# Designing a minibinder for the ArsR family transcriptional regulator of Cutibacterium granulosum

Target sequence: MGKYEDQPDREAIRLVHVCRALGDPLRLEAAALLFEAGELRCGDLAKSLGVPLSTLSPHLKTLREAGVTSARKEGTTRWSSLRVDDLNARFPGLVTALVAERSDHS

Starting binder sequence: SSIEEILEAAKKILKELESQDDDITEIAKALAKLLIEEAEAYLNSDDDDDDDSSSSSSSSLSETSFKFLLKLLKKMVEESRRRRSS

Predicted structure:
Amino acid sequence: MGKYEDQPDREAIRLVHVCRALGDPLRLEAAALLFEAGELRCGDLAKSLGVPLSTLSPHLKTLREAGVTSARKEGTTRWSSLRVDDLNARFPGLVTALVAERSDHS
Amino acid sequence: SSIEEILEAAKKILKELESQDDDITEIAKALAKLLIEEAEAYLNSDDDDDDDSSSSSSSSLSETSFKFLLKLLKKMVEESRRRRSS
């Protein structure tokens, strides 16, 4: 198991921070991909989003600091995942609605 | 403007939720209140007397972000309704 980077405890996650972090198209798509995959290498996530990793990295920092994602470093590899259990515990219905919003467009 | 329309929609939704108290509805109310506060800040940003005087003093959210948050709010309302439906 790699080392986790700084992130707020579950009880410190605030709805306003989550919503601001998800209020960007790139960050929203990143969160949705992480939900579907469970966990992705940051390089693979950047590839799926069609952006350079250097473009994605500050967005991942924003998501992590808001408590939306968790990041762990394992050797030279950085993994990102959506904090589904924490978000469900803090904001019942939010993750479900996020997934439903994504699947709503054609 | 579309932000004014989003503000009005969020207010209407919050009003409709006020009589309900399940756990999903409480989060939807919080999201609605957040959306209202951010939209009002956005619409009031034509006042430039902030000490910072920069764009971040109004709202950190873009129009695209407001549209997303309103859609998310509506999905949470739908989830709450589905849960209450027999």

The structures and binding effects described here, however plausible, are computed predictions and have not been measured.

## Glu38 to Trp

Q: For binding to the target, is Glu38 to Trp, in the binder's second helix, an upgrade or a downgrade?

A: A predicted upgrade, so it replaces the starting binder as the incumbent, the best design so far. Glu38 forms a salt bridge with target Arg20, whereas Trp lies against target Val16, Cys19 and Arg20. Covering this partly nonpolar helix surface with a broad ring seems to be worth more than the charge pair.

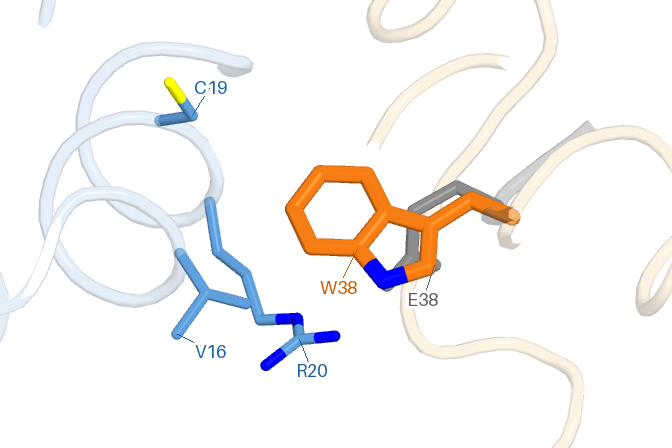
Binder Glu38 to Trp beside target Val16, Cys19 and Arg20, with the old side chain gray, the new one orange and target residues blue. Here and below, any dashes link polar atoms that lie close in one sampled model; only those that persist from model to model count as bonds in the text.

## Leu34 to Phe

Q: How does Leu34 to Phe, a turn earlier in that helix, look for binding?

A: Very poor; predicted binding deteriorates sharply, and Leu stays. Both side chains contact target Leu15 and Val16, but with Phe, binder Leu69 loses touch with target Cys19. The rigid ring may be too bulky here.

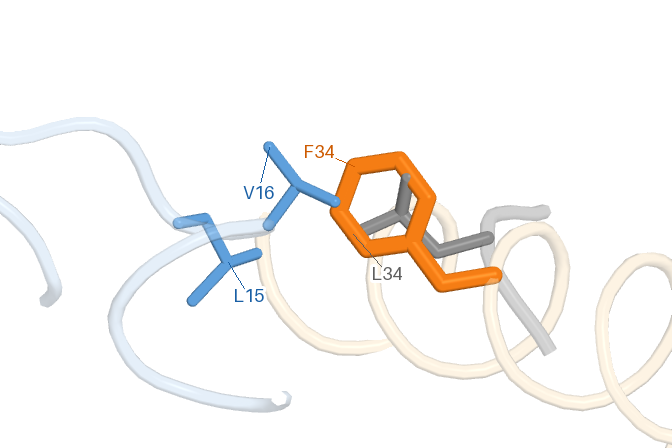
Binder Leu34 to Phe with target Leu15 and Val16.

## Asp23 to Asn and Phe68 to His

Q: If the incumbent acquires Asp23 to Asn in its second helix and Phe68 to His in its third, which way would binding move?

A: Downward, most likely, and neither is kept. Asn23 preserves the contact with target Pro92. His68 gives up Phe's contacts with target Leu22, Gly23 and Leu28 for one with Pro25. A polar ring may suit those leucines poorly, though either substitution could contribute.

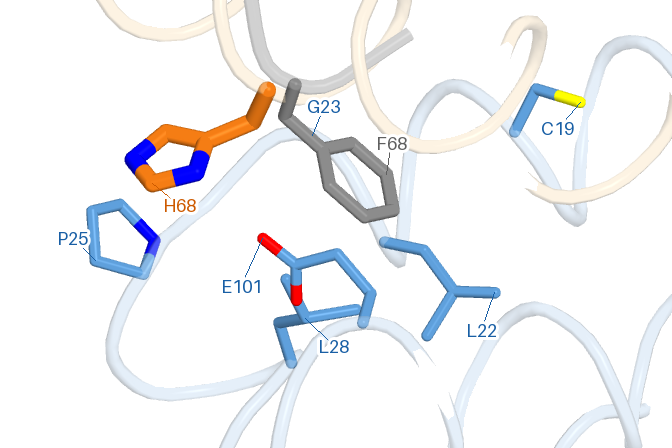
Binder Phe68 to His with target Cys19, Leu22, Gly23, Pro25, Leu28 and Glu101.

## Ser60 to Glu and Lys71 to Arg

Q: What is the expected binding outcome of Ser60 to Glu, in the loop before the binder's third helix, with Lys71 to Arg, within that helix?

A: Probably improved binding, and both join the incumbent. Ser60 has no consistent partner, and Glu only grazes target Arg20. Lys71 rests against target Glu101; Arg adds a salt bridge to it and reaches target His105. That bridge is a plausible source of the gain, although this design does not isolate it.

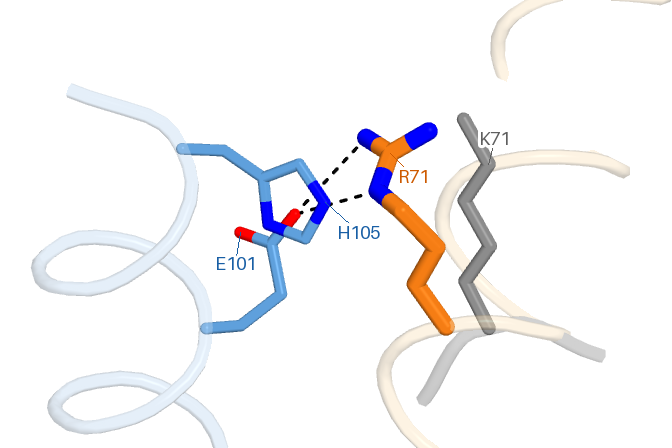
Binder Lys71 to Arg with target Glu101 and His105.

## Ile27 to Lys and Glu60 to Trp

Q: I'm deciding whether to order the variant with Ile27 to Lys, in the second helix, and Glu60 to Trp. Should it bind better or worse than the incumbent?

A: Far worse, by prediction, and both are dropped. The binder no longer settles into a reliable position, so new contacts cannot be read. Ile27 normally sits on target Phe91 and Pro92, a nonpolar loop surface where a charge could be costly. Trp60, replacing a slight contact with target Arg20, may share the blame.

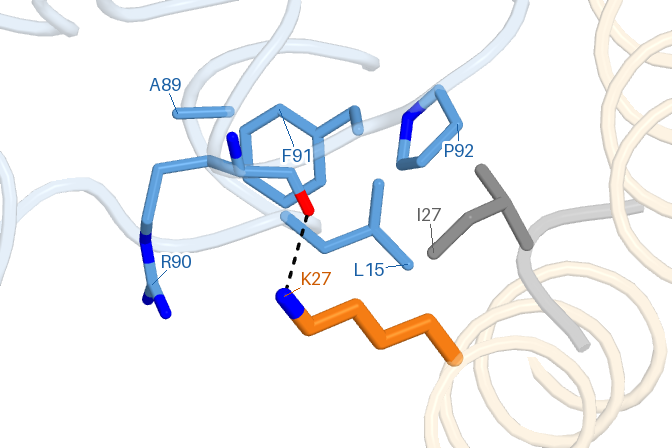
Binder Ile27 to Lys with target Leu15, Ala89, Arg90, Phe91 and Pro92.

## Ile27 to Asn and Glu79 to Lys

Q: Is Ile27 to Asn, with Glu79 to Lys late in the binder's third helix, an upgrade or a downgrade?

A: A large predicted downgrade; neither is kept. Asn27 hydrogen bonds to the backbone of target Arg90 but abandons Phe91 and Pro92, and binder Asp23 and Ile24 also lose their hold on that loop. Lys79 only brushes target Gly93 and Thr96, where Glu rests on Thr96. Lost nonpolar packing at the loop is the likelier cause.

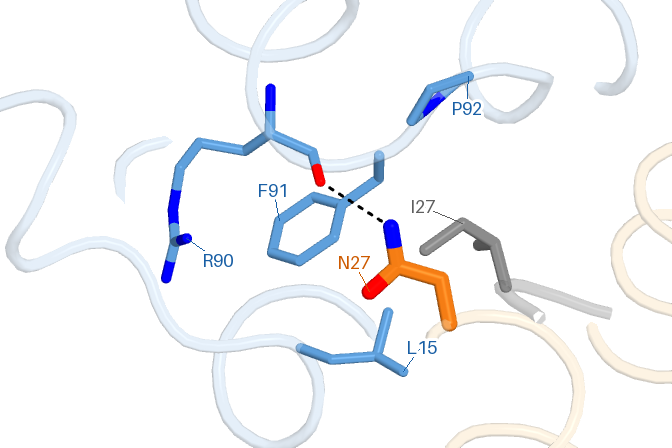
Binder Ile27 to Asn with target Leu15, Arg90, Phe91 and Pro92.

## Ile24 to Val and Ala30 to Gln

Q: How do Ile24 to Val and Ala30 to Gln, both in the binder's second helix, look for binding?

A: Promising: predicted binding improves, and both are carried forward. Val24 meets target Pro92 and Gly93 just as Ile does, and Gln30, like Ala, scarcely reaches target Leu15. The contacts do not explain the gain.

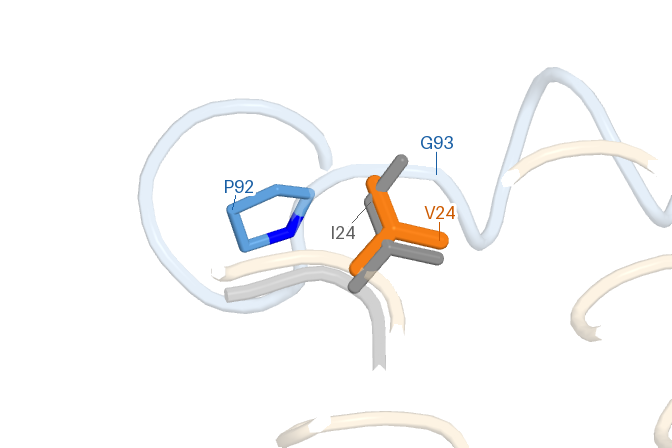
Binder Ile24 to Val with target Pro92 and Gly93.

## Gln30 to Asn and Arg71 to Glu

Q: Suppose the incumbent acquires Gln30 to Asn and Arg71 to Glu. Which way would binding move?

A: Steeply downward, most likely, so both are discarded. Position 30 stays at the fringe of target Leu15. Glu71 loses the salt bridge and nearly all contact with target Glu101, suggesting repulsion between like charges. A bridge that the incumbent now shows between binder Glu60 and target Arg20 also disappears.

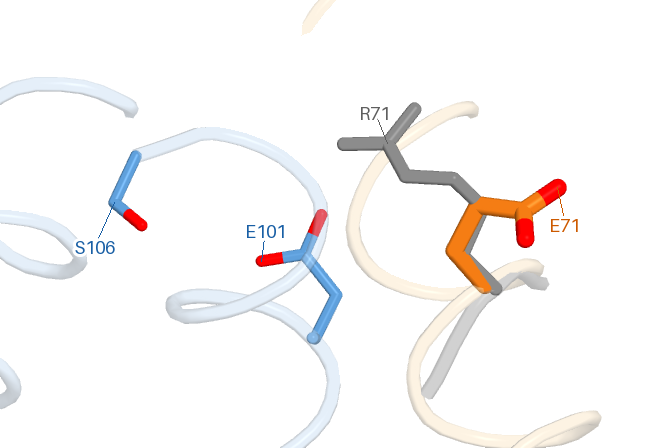
Binder Arg71 to Glu with target Glu101 and Ser106.

## Lys75 to Leu

Q: What is the expected binding outcome of Lys75 to Leu, in the binder's third helix?

A: Probably diminished binding, so Lys stays. Leu keeps the contacts with target Ala97, Ala100 and Glu101 but cannot make Lys's salt bridge to Asp104. This acidic stretch of target helix appears to reward a polar partner.

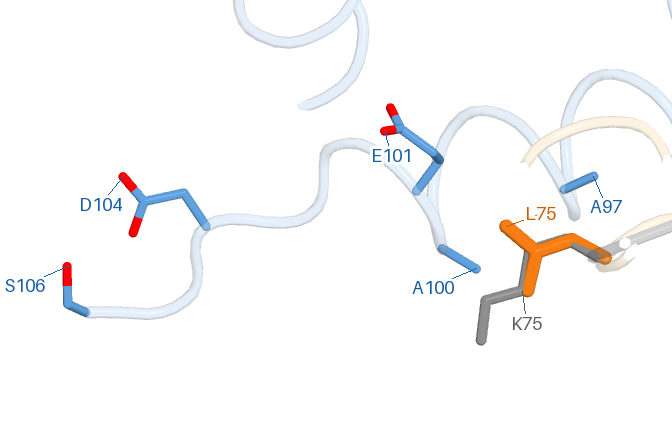
Binder Lys75 to Leu with target Ala97, Ala100, Glu101, Asp104 and Ser106.

## Arg71 to Gln

Q: If I order the Arg71 to Gln variant, should it bind better or worse than the incumbent?

A: Worse; predicted binding drops, and Arg stays. Neutral Gln still lies against target Glu101 but forms no salt bridge. With nothing else substituted, this is good evidence that the charge pair matters.

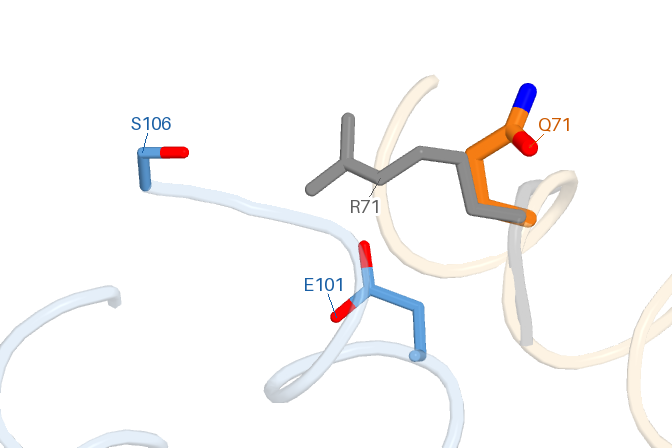
Binder Arg71 to Gln with target Glu101 and Ser106.

## Leu61 to Phe and Arg71 to Ile

Q: Is Leu61 to Phe, in the binder's loop, with Arg71 to Ile an upgrade or a downgrade?

A: A predicted downgrade, leaving the incumbent unchanged. Phe61 makes fuller contact with target Arg20 than Leu does, while Ile71 touches target Glu101 without pairing with its charge. Any benefit from the ring apparently fails to offset the missing bridge.

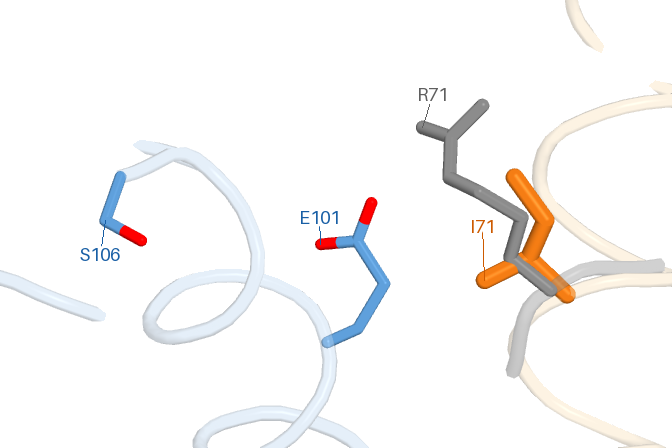
Binder Arg71 to Ile with target Glu101 and Ser106.

## Ile27 to Thr

Q: How does Ile27 to Thr look for binding?

A: Poor; predicted binding deteriorates, and Ile remains. Thr keeps the contact with target Phe91 but trades packing against Pro92 for a hydrogen bond to its backbone. As with Asn, a backbone hydrogen bond seems an inadequate replacement for nonpolar contact here.

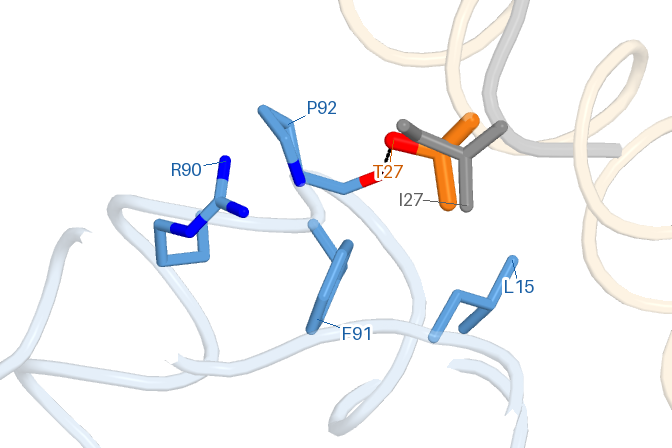
Binder Ile27 to Thr with target Leu15, Arg90, Phe91 and Pro92.

## Trp38 to Glu and Lys75 to His

Q: Were the incumbent to acquire Trp38 to Glu and Lys75 to His, which way would binding move?

A: Downward, most likely, and the pair is set aside. Glu38 regains its salt bridge with target Arg20 but leaves Val16 and Cys19, and binder Glu60 loses its own bridge to that arginine. His75 replaces the salt bridge to target Asp104 with a hydrogen bond. Undoing the helpful Trp could explain the decline, so His cannot be judged separately.

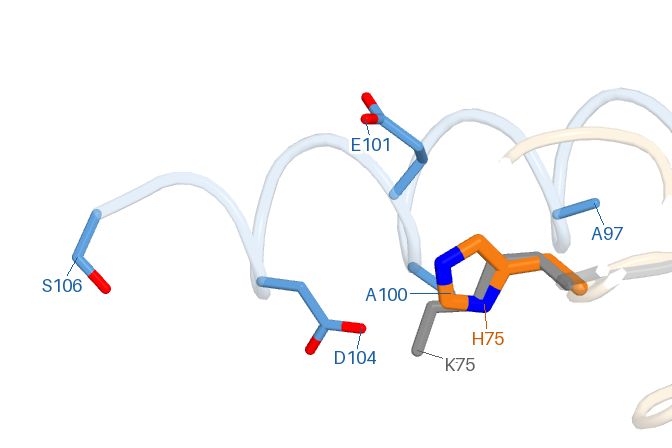
Binder Lys75 to His with target Ala97, Ala100, Glu101, Asp104 and Ser106.

## Leu72 to Glu

Q: What is the expected binding outcome of Leu72 to Glu, midway along the binder's third helix?

A: Probably much diminished binding, so Leu stays. Leu72 nestles against target Leu94, Ala97 and Leu98, while the Glu variant has no dependable bound arrangement. Burying a charge on this hydrophobic patch, close to target Glu101, is likely to be costly.

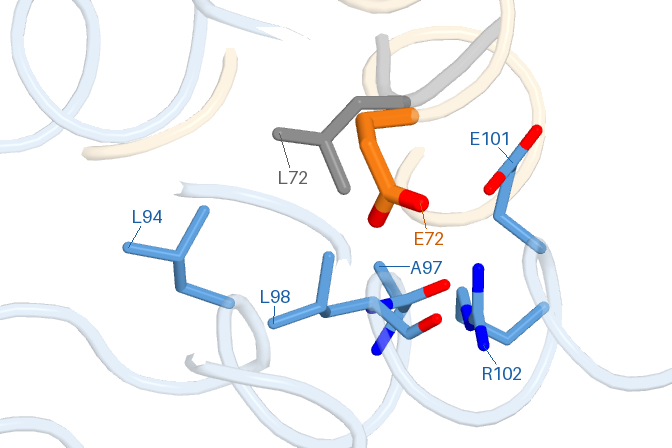
Binder Leu72 to Glu, laid onto the earlier design's pose, with target Leu94, Ala97, Leu98, Glu101 and Arg102.

## Phe68 to Ile and Lys75 to His

Q: I'm considering the variant with Phe68 to Ile and Lys75 to His. Should it bind better or worse than the incumbent?

A: Better; predicted binding improves, and it becomes the incumbent. Phe68 contacts target Leu22, Leu28, Leu98 and Glu101, whereas Ile shifts to Gly23, Asp24 and Pro25 while keeping Leu28. His75 gives up target Asp104 and hydrogen bonds to both the side chain and backbone of Glu101.

Binder Ile27, Leu31 and Thr64 gain contacts with target Leu15, Cys19 and Pro25 respectively, while binder Leu72 leaves target Leu94 and Leu98. The binder seems to reseat itself, and neither substitution can claim the credit alone.

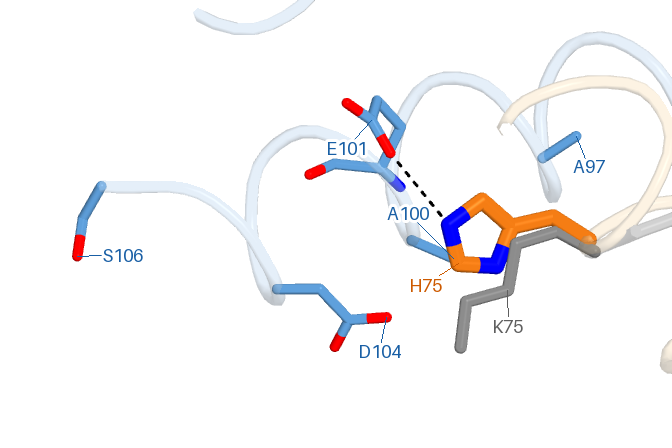
Binder Lys75 to His with target Ala97, Ala100, Glu101, Asp104 and Ser106.

## Leu70 to Phe and Glu79 to Gln

Q: Is Leu70 to Phe with Glu79 to Gln, both in the binder's third helix, an upgrade or a downgrade?

A: Neither; it is a predicted sideways move, and the incumbent stands. Position 70 has no lasting target contact with either side chain. Gln79 keeps target Thr96 and adds a hydrogen bond to the Gly93 backbone, but binder Ile27 and Leu31 lose target Leu15 and Cys19. These effects may cancel.

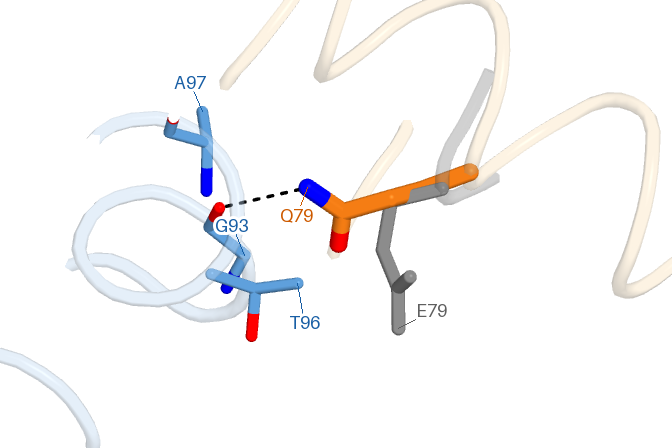
Binder Glu79 to Gln with target Gly93, Thr96 and Ala97.

## Leu31 to Ala and Arg71 to Lys

Q: How does Leu31 to Ala, in the binder's second helix, look alongside Arg71 to Lys?

A: Poor; predicted binding deteriorates, and neither is kept. Ala31 loses Leu's contact with target Cys19 and only skims Leu15. Lys71 touches target Glu101 without a salt bridge, as in the starting binder, so positive charge alone may not suffice. Either loss could account for the result.

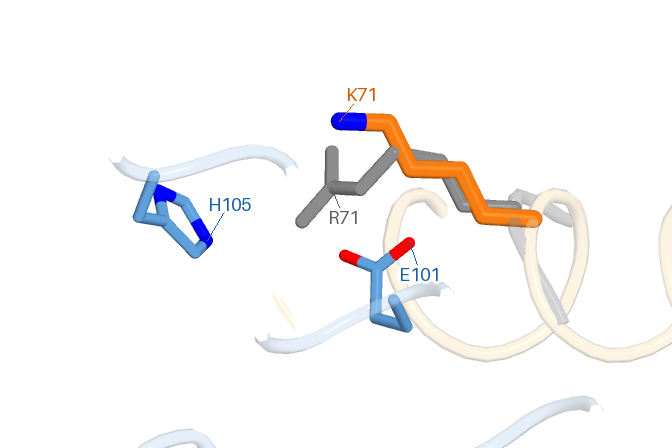
Binder Arg71 to Lys with target Glu101 and His105.

## Ile27 to Ala and Leu72 to Arg

Q: If the incumbent acquires Ile27 to Ala and Leu72 to Arg, which way would binding move?

A: Far downward, most likely; both are rejected. No trustworthy placement of the binder emerges. Ala is presumably too short to cover target Leu15, Phe91 and Pro92 as Ile27 does. Arg puts a long, charged side chain where Leu72 fits against target Ala97 and Glu101. Either could be disruptive.

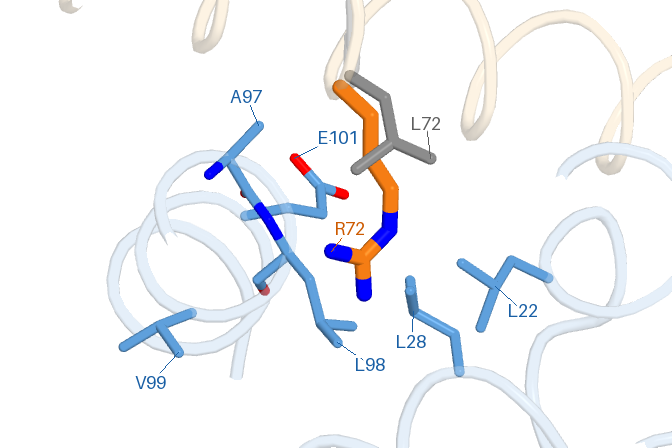
Binder Leu72 to Arg, laid onto the earlier design's pose, with target Leu22, Leu28, Ala97, Leu98, Val99 and Glu101.

## Ser65 to Ala and Leu69 to Pro

Q: What is the expected binding outcome of Ser65 to Ala with Leu69 to Pro, early in the binder's third helix?

A: Probably greatly diminished binding, and the incumbent holds. Ala65 lacks the hydroxyl with which Ser hydrogen bonds to the backbone of target Gly23. Pro69 keeps Leu's contact with target Cys19 but loses Gly23. Proline also has no backbone NH and may distort the helix, though the two effects cannot be separated.

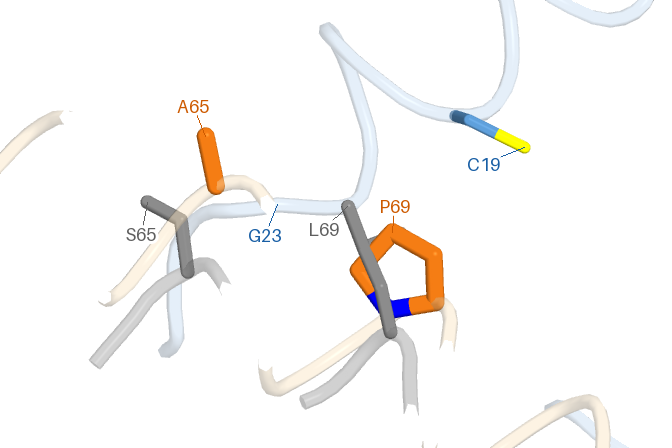
Binder Leu69 to Pro and Ser65 to Ala with target Cys19 and Gly23.

## The resulting binder

The best design overall carries Ile24 to Val, Ala30 to Gln, Glu38 to Trp, Ser60 to Glu, Phe68 to Ile, Lys71 to Arg and Lys75 to His. It is predicted to bind far better than the starting binder, with a confidently modelled interface.

Final binder sequence: SSIEEILEAAKKILKELESQDDDVTEIAKQLAKLLIEWAEAYLNSDDDDDDDSSSSSSSELSETSFKILLRLLKHMVEESRRRRSS

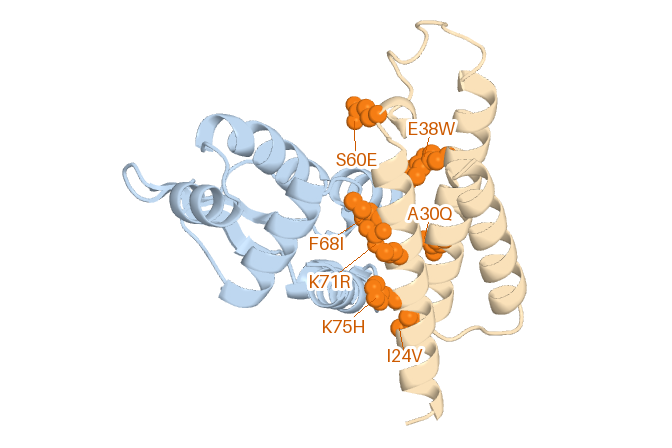
The whole final complex, with the target pale blue, the binder pale orange and side chains that differ from the start as orange spheres.

## What this target wants from a binder

The predictions favor nonpolar side chains along the binder's second helix: Val24 and Ile27 on the target loop around Pro92, and Leu31, Leu34 and Trp38 on the target helix bearing Leu15, Val16 and Cys19. Size appears to matter by position, since a large ring helps at 38 and hurts at 34.

On the binder's third helix, they favor hydrophobic Leu72 against target Ala97, and Arg71 in a salt bridge with target Glu101. Position 75 seems to need a polar group for the target's acidic residues, either Lys or, alongside Ile68, His. Binder Ser65, Ile68 and Leu69 cover the region around target Gly23, though support for each comes only from paired substitutions.

The predictions argue against polar or shortened side chains at binder position 27, charge at 72, replacing Arg71 and, less certainly, proline within the third helix. An added hydrogen bond is not expected to help when it costs nonpolar packing.